# Replacements in a minibinder against a blue copper domain

The target is a blue (type 1) copper domain-containing protein from a Gemmatimonadales bacterium, possibly just one domain of it.

Target sequence: MHLFVRTMGVAVALLGGATAMAEAQASHEVRLEADPKSGEYAFSPSTVIARPGDVLVFKLVNGAPHSVVFEARGLSPAARQALNASMPRRSADLSSPLLTENGAEYRITVPALPSGAYGFFCLPHRAYDMRGELQVR

Starting binder, 76 residues: QEEFRFGGYSEEEIREQIRRLFEQYGAPDIALVEKLLKSLRREIEEIEDPEARERNRRLFELYQEEFEEFKRRQAQ

Backbone model:
Amino acid sequence: MHLFVRTMGVAVALLGGATAMAEAQASHEVRLEADPKSGEYAFSPSTVIARPGDVLVFKLVNGAPHSVVFEARGLSPAARQALNASMPRRSADLSSPLLTENGAEYRITVPALPSGAYGFFCLPHRAYDMRGELQVR
Amino acid sequence: QEEFRFGGYSEEEIREQIRRLFEQYGAPDIALVEKLLKSLRREIEEIEDPEARERNRRLFELYQEEFEEFKRRQAQ
Repeated sequence: MHLFVRTMGVAVALLGGATAMAEAQASHEVRLEADPKSGEYAFSPSTVIARPGDVLVFKLVNGAPHSVVFEARGLSPAARQALNASMPRRSADLSSPLLTENGAEYRITVPALPSGAYGFFCLPHRAYDMRGELQVR
Repeated sequence: QEEFRFGGYSEEEIREQIRRLFEQYGAPDIALVEKLLKSLRREIEEIEDPEARERNRRLFELYQEEFEEFKRRQAQ
């Protein structure tokens, strides 16, 4: 079974993650994970450089539960509204649902935002300083 | 007398973060949170670094204490 995700130029059925990385609307995987040796938790990568229209794919690898919560401090009302609108099934302001299963994915299409840095964190693991940053370019 | 710190946070900051967690996710589904805390306890005991394991045990005590308080408040 071939998965067909394409605009037709390179016209590539997305067969795996590697084939999606160079498309006009780039896809950025951010893994949600724990290190069982150290007991630390992370977004990997912790910094994501993206453009409006790109898709962030948060993928739960291990260490459930996780969530993605954007830092509200410093957001203009318009940026906050745009981020909220880009977040399906919000549990609260700027907050994803709780992700509980290995392999679960949570997708955000980067909205039209001013260039800059937009911090986010995992609420279940906030004490672990599990945080990341979206750099909009 | 010196309060516990984790990840650069004071104990009171950690407790506030945990309270927010339970209000946001525990209010709709207490049973799910109970299950996840049991899983966390098991995972902590498997941490290989003994100093990290002990620090995580103390952090888990904070989660548990705040969860018991959260459940008491929900019952009011």

The site is mostly loops. The binder's first helix meets target S91, L123 and R126, its second touches target P65, and its third lies against target Y128. A binder loop runs past target P36 to G39. All structures and binding effects here are computed, not measured in a laboratory.

## 1. Position 47

The replacement is I to W at position 47, a loop residue resting on target G39. Predicted binding worsens, so the starting design remains the running best. W47 also reaches target P36 and Y41, but binder D49 loses its backbone hydrogen bond with target K37. The large ring may displace the loop.

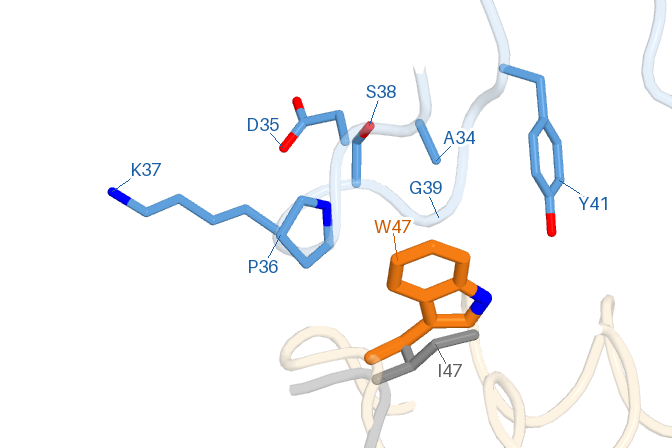
I to W at position 47, with the old side chain gray, the new one orange, and target residues including P36, G39 and Y41 blue. Here and below, any dashes link polar atoms that lie close in one sampled model; only those that persist from model to model count as bonds in the text.

## 2. Position 21

This mutant has L to V at position 21, where the first helix contacts target L123 and P124. What it does in the prediction is reduce binding, and it is dropped. V21 keeps only target L123, probably being too short to reach the proline.

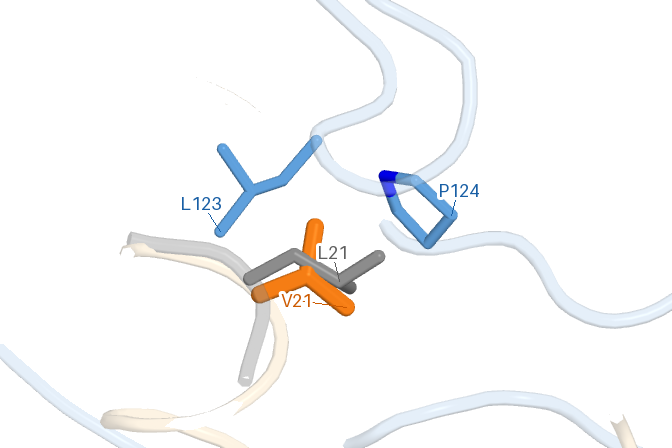
L to V at position 21, beside target L123 and P124.

## 3. Positions 21 and 48

L to I at position 21 comes with E to Y at position 48. L21 touches target L123 and P124, while the E48 backbone hydrogen-bonds to target P36 and K37. The computed call is strongly unfavorable. I21 retains leucine's partners, but Y48 loses the backbone bonds, and binder Y25 leaves target L123. Either replacement could be responsible.

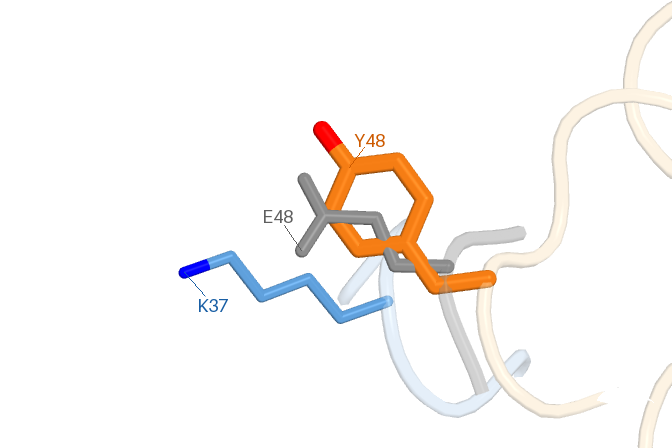
E to Y at position 48, beside target K37.

## 4. Positions 24 and 39

The replacements are Q to L at position 24 and S to E at position 39. Q24, in the first helix, hydrogen-bonds to target S91 and S95 and touches A92 and L123; binder S39 has no lasting contact. Predicted binding is stronger, making this the running best.

L24 lies against target S91, A92 and L123, while E39 finds no regular partner. Nonpolar packing may suit this patch better than hydrogen bonds that compete with water, though neither replacement is tested alone.

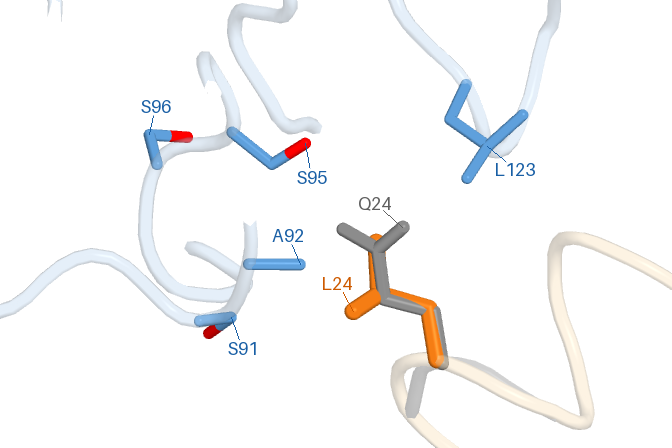
Q to L at position 24, with target S91, A92, S95 and L123.

## 5. Positions 14, 17 and 47

This mutant combines I to P at position 14, Q to M at position 17 and I to L at position 47. I14 touches target A127, Q17 bonds to that residue's backbone, and I47 meets target S38 and G39. Modelled binding worsens sharply.

P14 only grazes target A127, M17 lacks the hydrogen bond, and L47 meets target P36 and G39. Binder F6 and Y9 also leave target A127. Proline may distort the first helix, but its effect is not isolated.

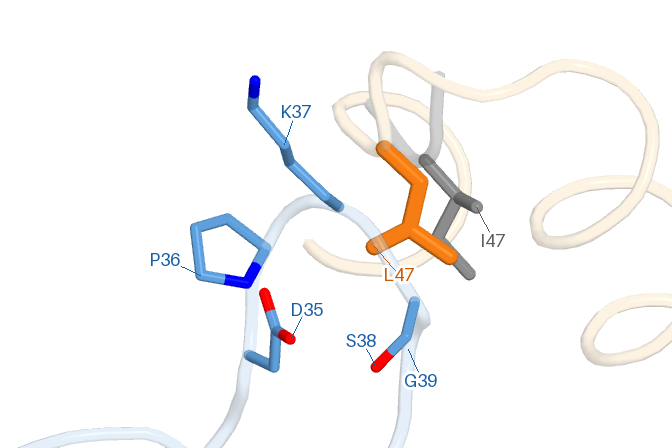
I to L at position 47, near target P36, S38 and G39.

## 6. Position 43

E to H at position 43 changes a second-helix residue that only brushes target Y41 and A64. The predicted effect is a boost in binding, and the mutant becomes the running best. H43 sits against target G39 and Y41 and hydrogen-bonds to the G39 backbone. Its polar ring seems to fit a spot that glutamate leaves largely unused.

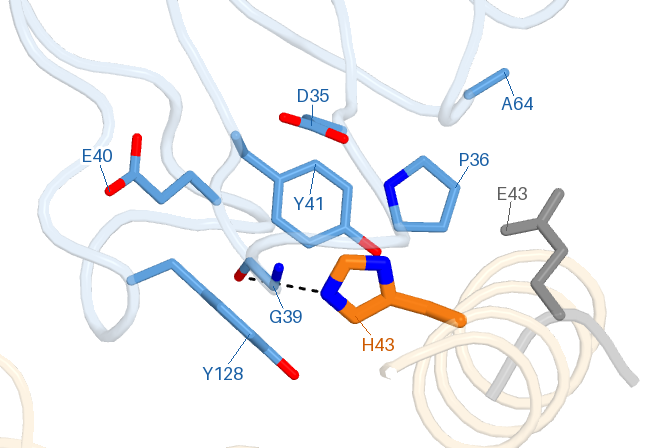
E to H at position 43, with target G39, Y41 and A64.

## 7. Positions 48 and 63

E to K at position 48 is paired with Y to R at position 63. E48 now skims target K37; Y63, in the third helix, bonds to the target P124 backbone and touches target Y128. The computed call is unfavorable. K48 contacts target K37, and R63 keeps the hydrogen bond but leaves target Y128. Lost aromatic packing or the neighboring lysines could explain the cost.

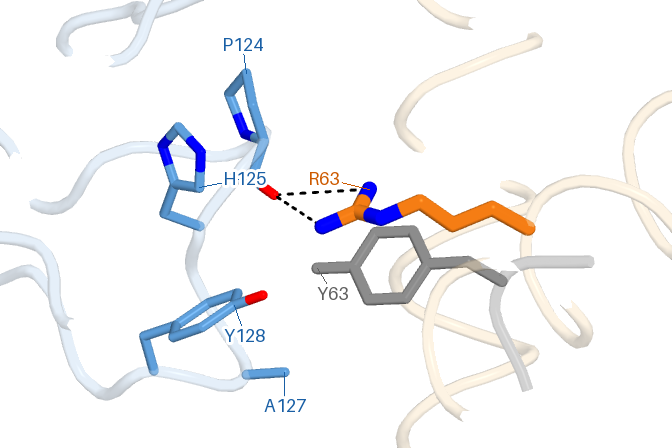
Y to R at position 63, near target P124 and Y128.

## 8. Positions 36, 43 and 48

The replacements are L to Y at position 36, H to D at position 43 and E to Y at position 48. L36 meets target P65 and P124, H43 holds target G39 and Y41, and E48 skims target K37. Predicted binding is much weaker.

Y36 adds hydrogen bonds to target P124 and H125, and Y48 makes a backbone bond with target K37, but D43 hardly reaches target Y41. Losing histidine may outweigh the additions, although either tyrosine could also hurt.

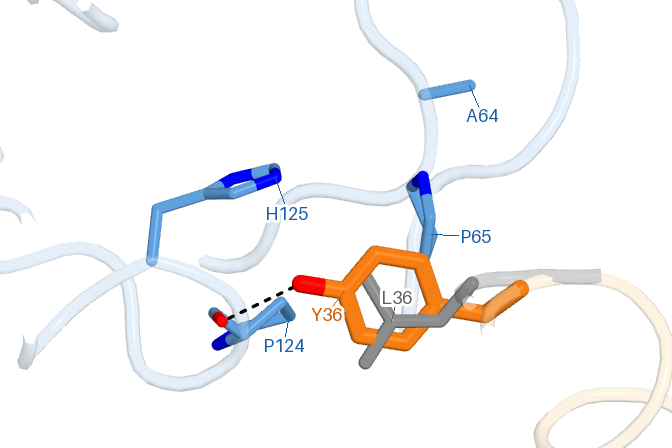
L to Y at position 36, with target P65, P124 and H125.

## 9. Positions 20 and 25

R to K at position 20 accompanies Y to F at position 25. R20 touches target L123, close to the positive target R126. Y25 nestles among target S91, P97, L98 and L123, bonding to target S67 and the S96 backbone. Modelled binding worsens. K20 has no lasting contact, and F25 keeps only some of the packing. The missing hydroxyl and its hydrogen bonds are a plausible cause.

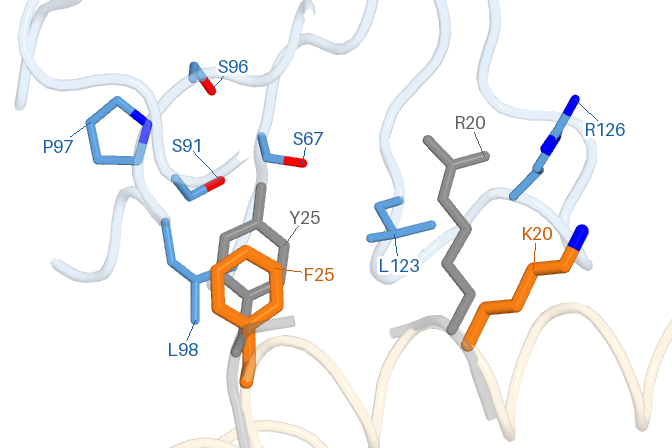
Y to F at position 25 and R to K at position 20, with target S67, S96, L123 and R126.

## 10. Positions 25, 40 and 47

This mutant has Y to N at position 25, L to M at position 40 and I to F at position 47. Y25 sits between target S67 and L98, L40 contacts target Y41 and Y128, and I47 touches target G39. Together they greatly reduce predicted binding. The binder cannot be placed reliably, so there are no contacts to explain the drop.

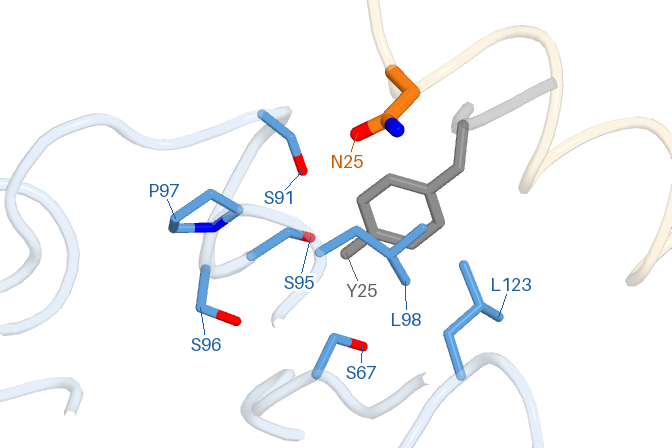
Y to N at position 25, with target S67, S96 and L98.

## 11. Position 56

N to H at position 56 alters a third-helix residue in faint contact with target G39 and Y128. The computed call is unfavorable. H56 settles against them and bonds to the G39 backbone, while binder H43 loses its hold on that glycine. The histidines appear to compete for the same spot.

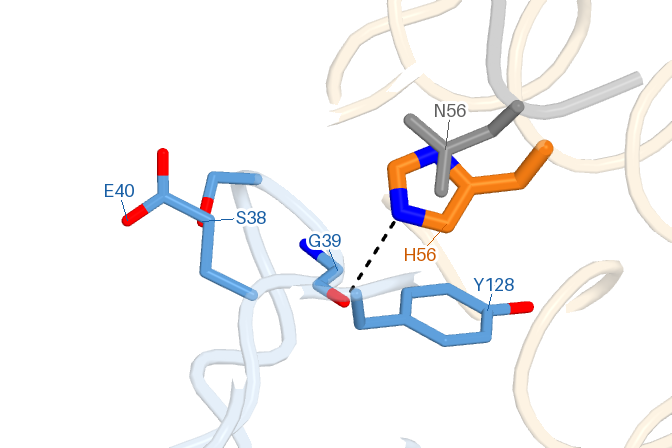
N to H at position 56, near target G39 and Y128.

## 12. Positions 32 and 48

L to G at position 32 comes with E to D at position 48. L32, in the second helix, rests on target L98, and E48 skims target K37. Predicted binding is weaker. G32 scarcely reaches target L98, while D48 contacts target K37. Glycine may loosen the helix, though aspartate could contribute.

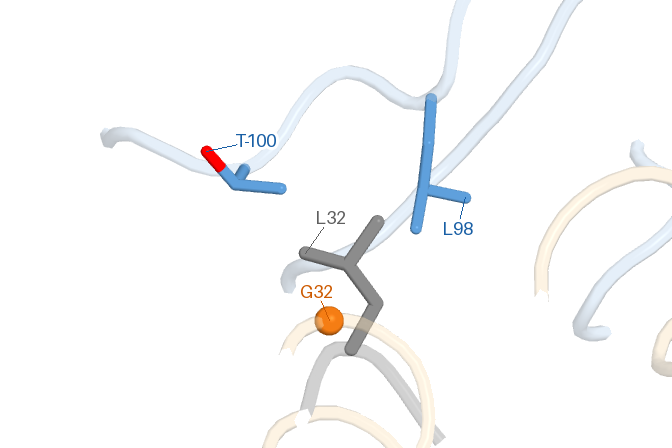
L to G at position 32, near target L98 and T100.

## 13. Position 32

L to A at position 32 shortens the same side chain facing target L98. Modelled binding roughly holds, and the running best keeps its leucine. A32 only brushes target P65 and L98, while binder K35 gains a hydrogen bond to target T100 and a salt bridge with target E101. Leucine's contact seems dispensable, or is offset by these gains.

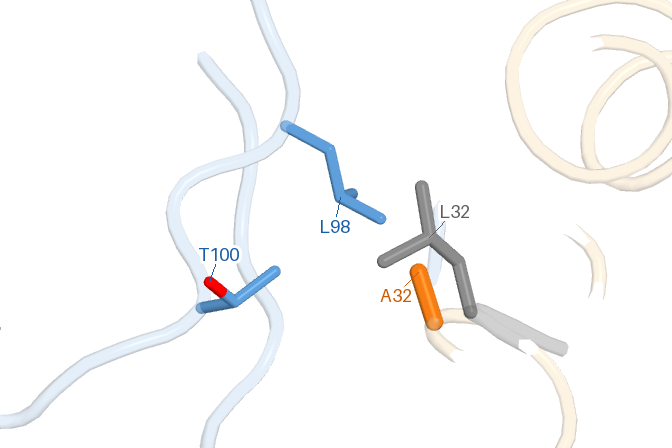
L to A at position 32, near target L98 and T100.

## 14. Positions 7, 20 and 47

The replacements are G to A at position 7, R to L at position 20 and I to V at position 47. G7, in a loop, grazes target A127 and D129; R20 touches target L123 near R126; I47 meets target G39. Together they boost predicted binding, giving a new running best.

A7 contacts target D129, L20 only skims target L123, and V47 keeps target G39. Binder K35 bonds with target T100 and E101. Removing a positive charge beside target R126 may help, but no single replacement can be credited.

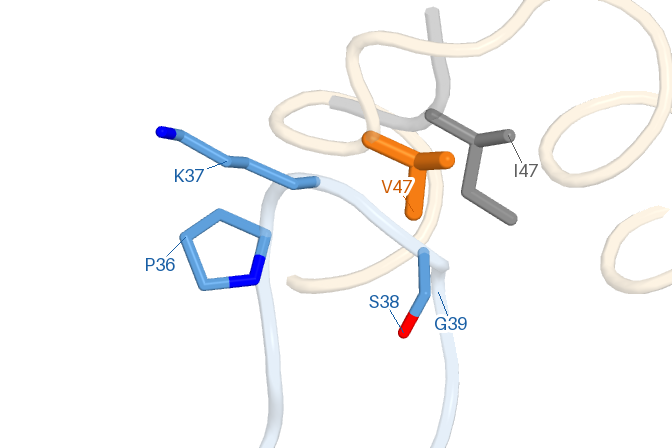
I to V at position 47, beside target P36 to G39.

## 15. Position 46

E to V at position 46 changes the end of the second helix, which leans on target P36. The computed call is neutral, and E46 stays. V46 makes little contact with the proline, while binder L24 picks up target A92 and binder E39 meets target Y41. The proline contact may matter little.

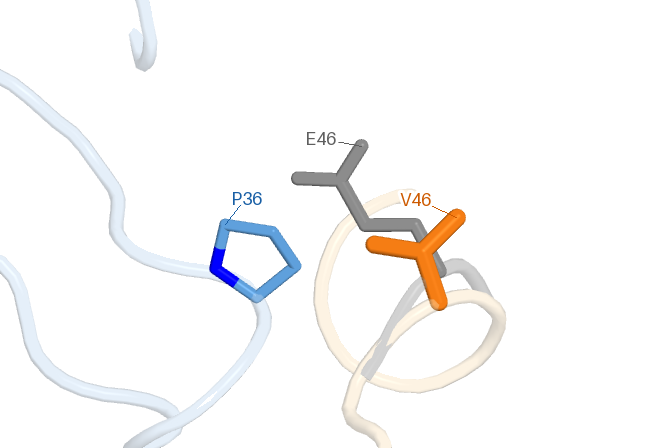
E to V at position 46, beside target P36.

## 16. Positions 32 and 56

L to Y at position 32 joins N to H at position 56. L32 touches target L98; N56 now bonds to the target G39 backbone and contacts target Y128. Predicted binding is weaker. Y32 extends to target T100, H56 lacks the hydrogen bond, and binder H43 leaves target A34 and D35. As in mutant 11, H56 may disturb H43.

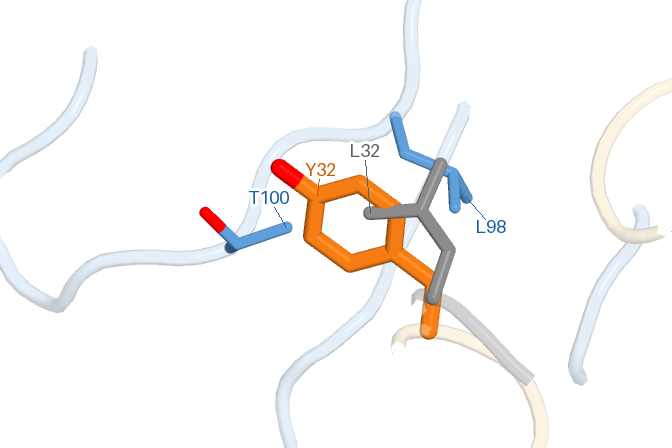
L to Y at position 32, near target L98 and T100.

## 17. Positions 32, 46 and 63

This mutant has L to F at position 32, E to R at position 46 and Y to W at position 63. L32 meets target L98, E46 meets target P36, and Y63 bonds to target P124 while touching A127 and Y128. Modelled binding worsens greatly.

The binder shifts: F32 and W63 reach target L123, R46 only grazes the target, and the hydrogen bonds from binder positions 17 and 63 disappear. The larger rings may not fit the original arrangement.

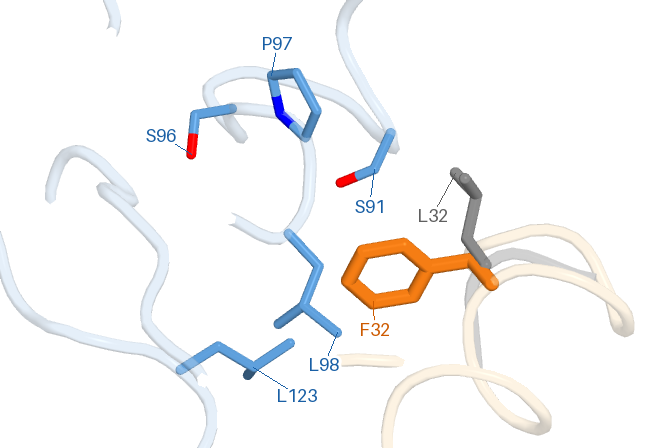
L to F at position 32, with the old binder overlaid on the new pose, near target S91, L98 and L123.

## 18. Positions 25 and 48

Y to E at position 25 comes with E to Q at position 48. Y25 bonds to target S67 and S96 amid broad packing; E48 makes a backbone bond with target P36. The pair sharply reduces predicted binding. Q48 keeps that bond, but E25 contacts only target S91. Putting a charge in place of the well-packed ring is the likelier cause.

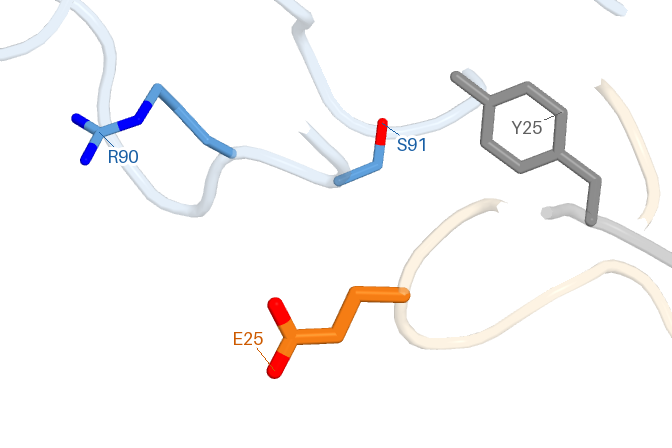
Y to E at position 25, with the old binder overlaid on the new pose, near target R90 and S91.

## The overall best design

Mutant 14 is the overall best, with a confidently modelled interface and predicted binding far better than at the start. It carries A7, L20, L24, E39, H43 and V47.

Final sequence: QEEFRFAGYSEEEIREQIRLLFELYGAPDIALVEKLLKELRRHIEEVEDPEARERNRRLFELYQEEFEEFKRRQAQ

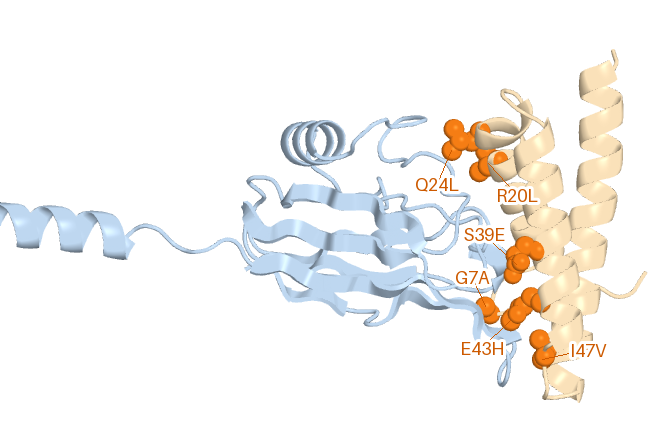
The whole final complex, with the target pale blue, the binder pale orange, and side chains that differ from the start as orange spheres.

## What this target wants from a binder

The predictions favor rings that both pack and hydrogen-bond. The clearest case is binder H43 against target G39 and Y41. Binder Y25, bonded to target S67 and S96, and binder Y63, bonded to target P124, appear to work similarly: every mutant replacing them fares worse, though each also carries other changes.

Around target L123, the predictions favor leucine at binder position 21 and, on evidence from combined replacements, leucine at 24 and an uncharged residue at 20. They also favor designs that keep binder Q17 bonded to target A127 and have a modest nonpolar side chain at 47. Alanine at 32 and valine at 46 are tolerated.

The predictions disfavor valine at binder position 21, tryptophan at 47, and histidine at 56 alongside H43. Less directly, they argue against proline at 14, glycine at 32 and tyrosine at 48. Added contacts alone do not ensure better predicted binding, especially when they displace an existing hydrogen bond to the target's backbone.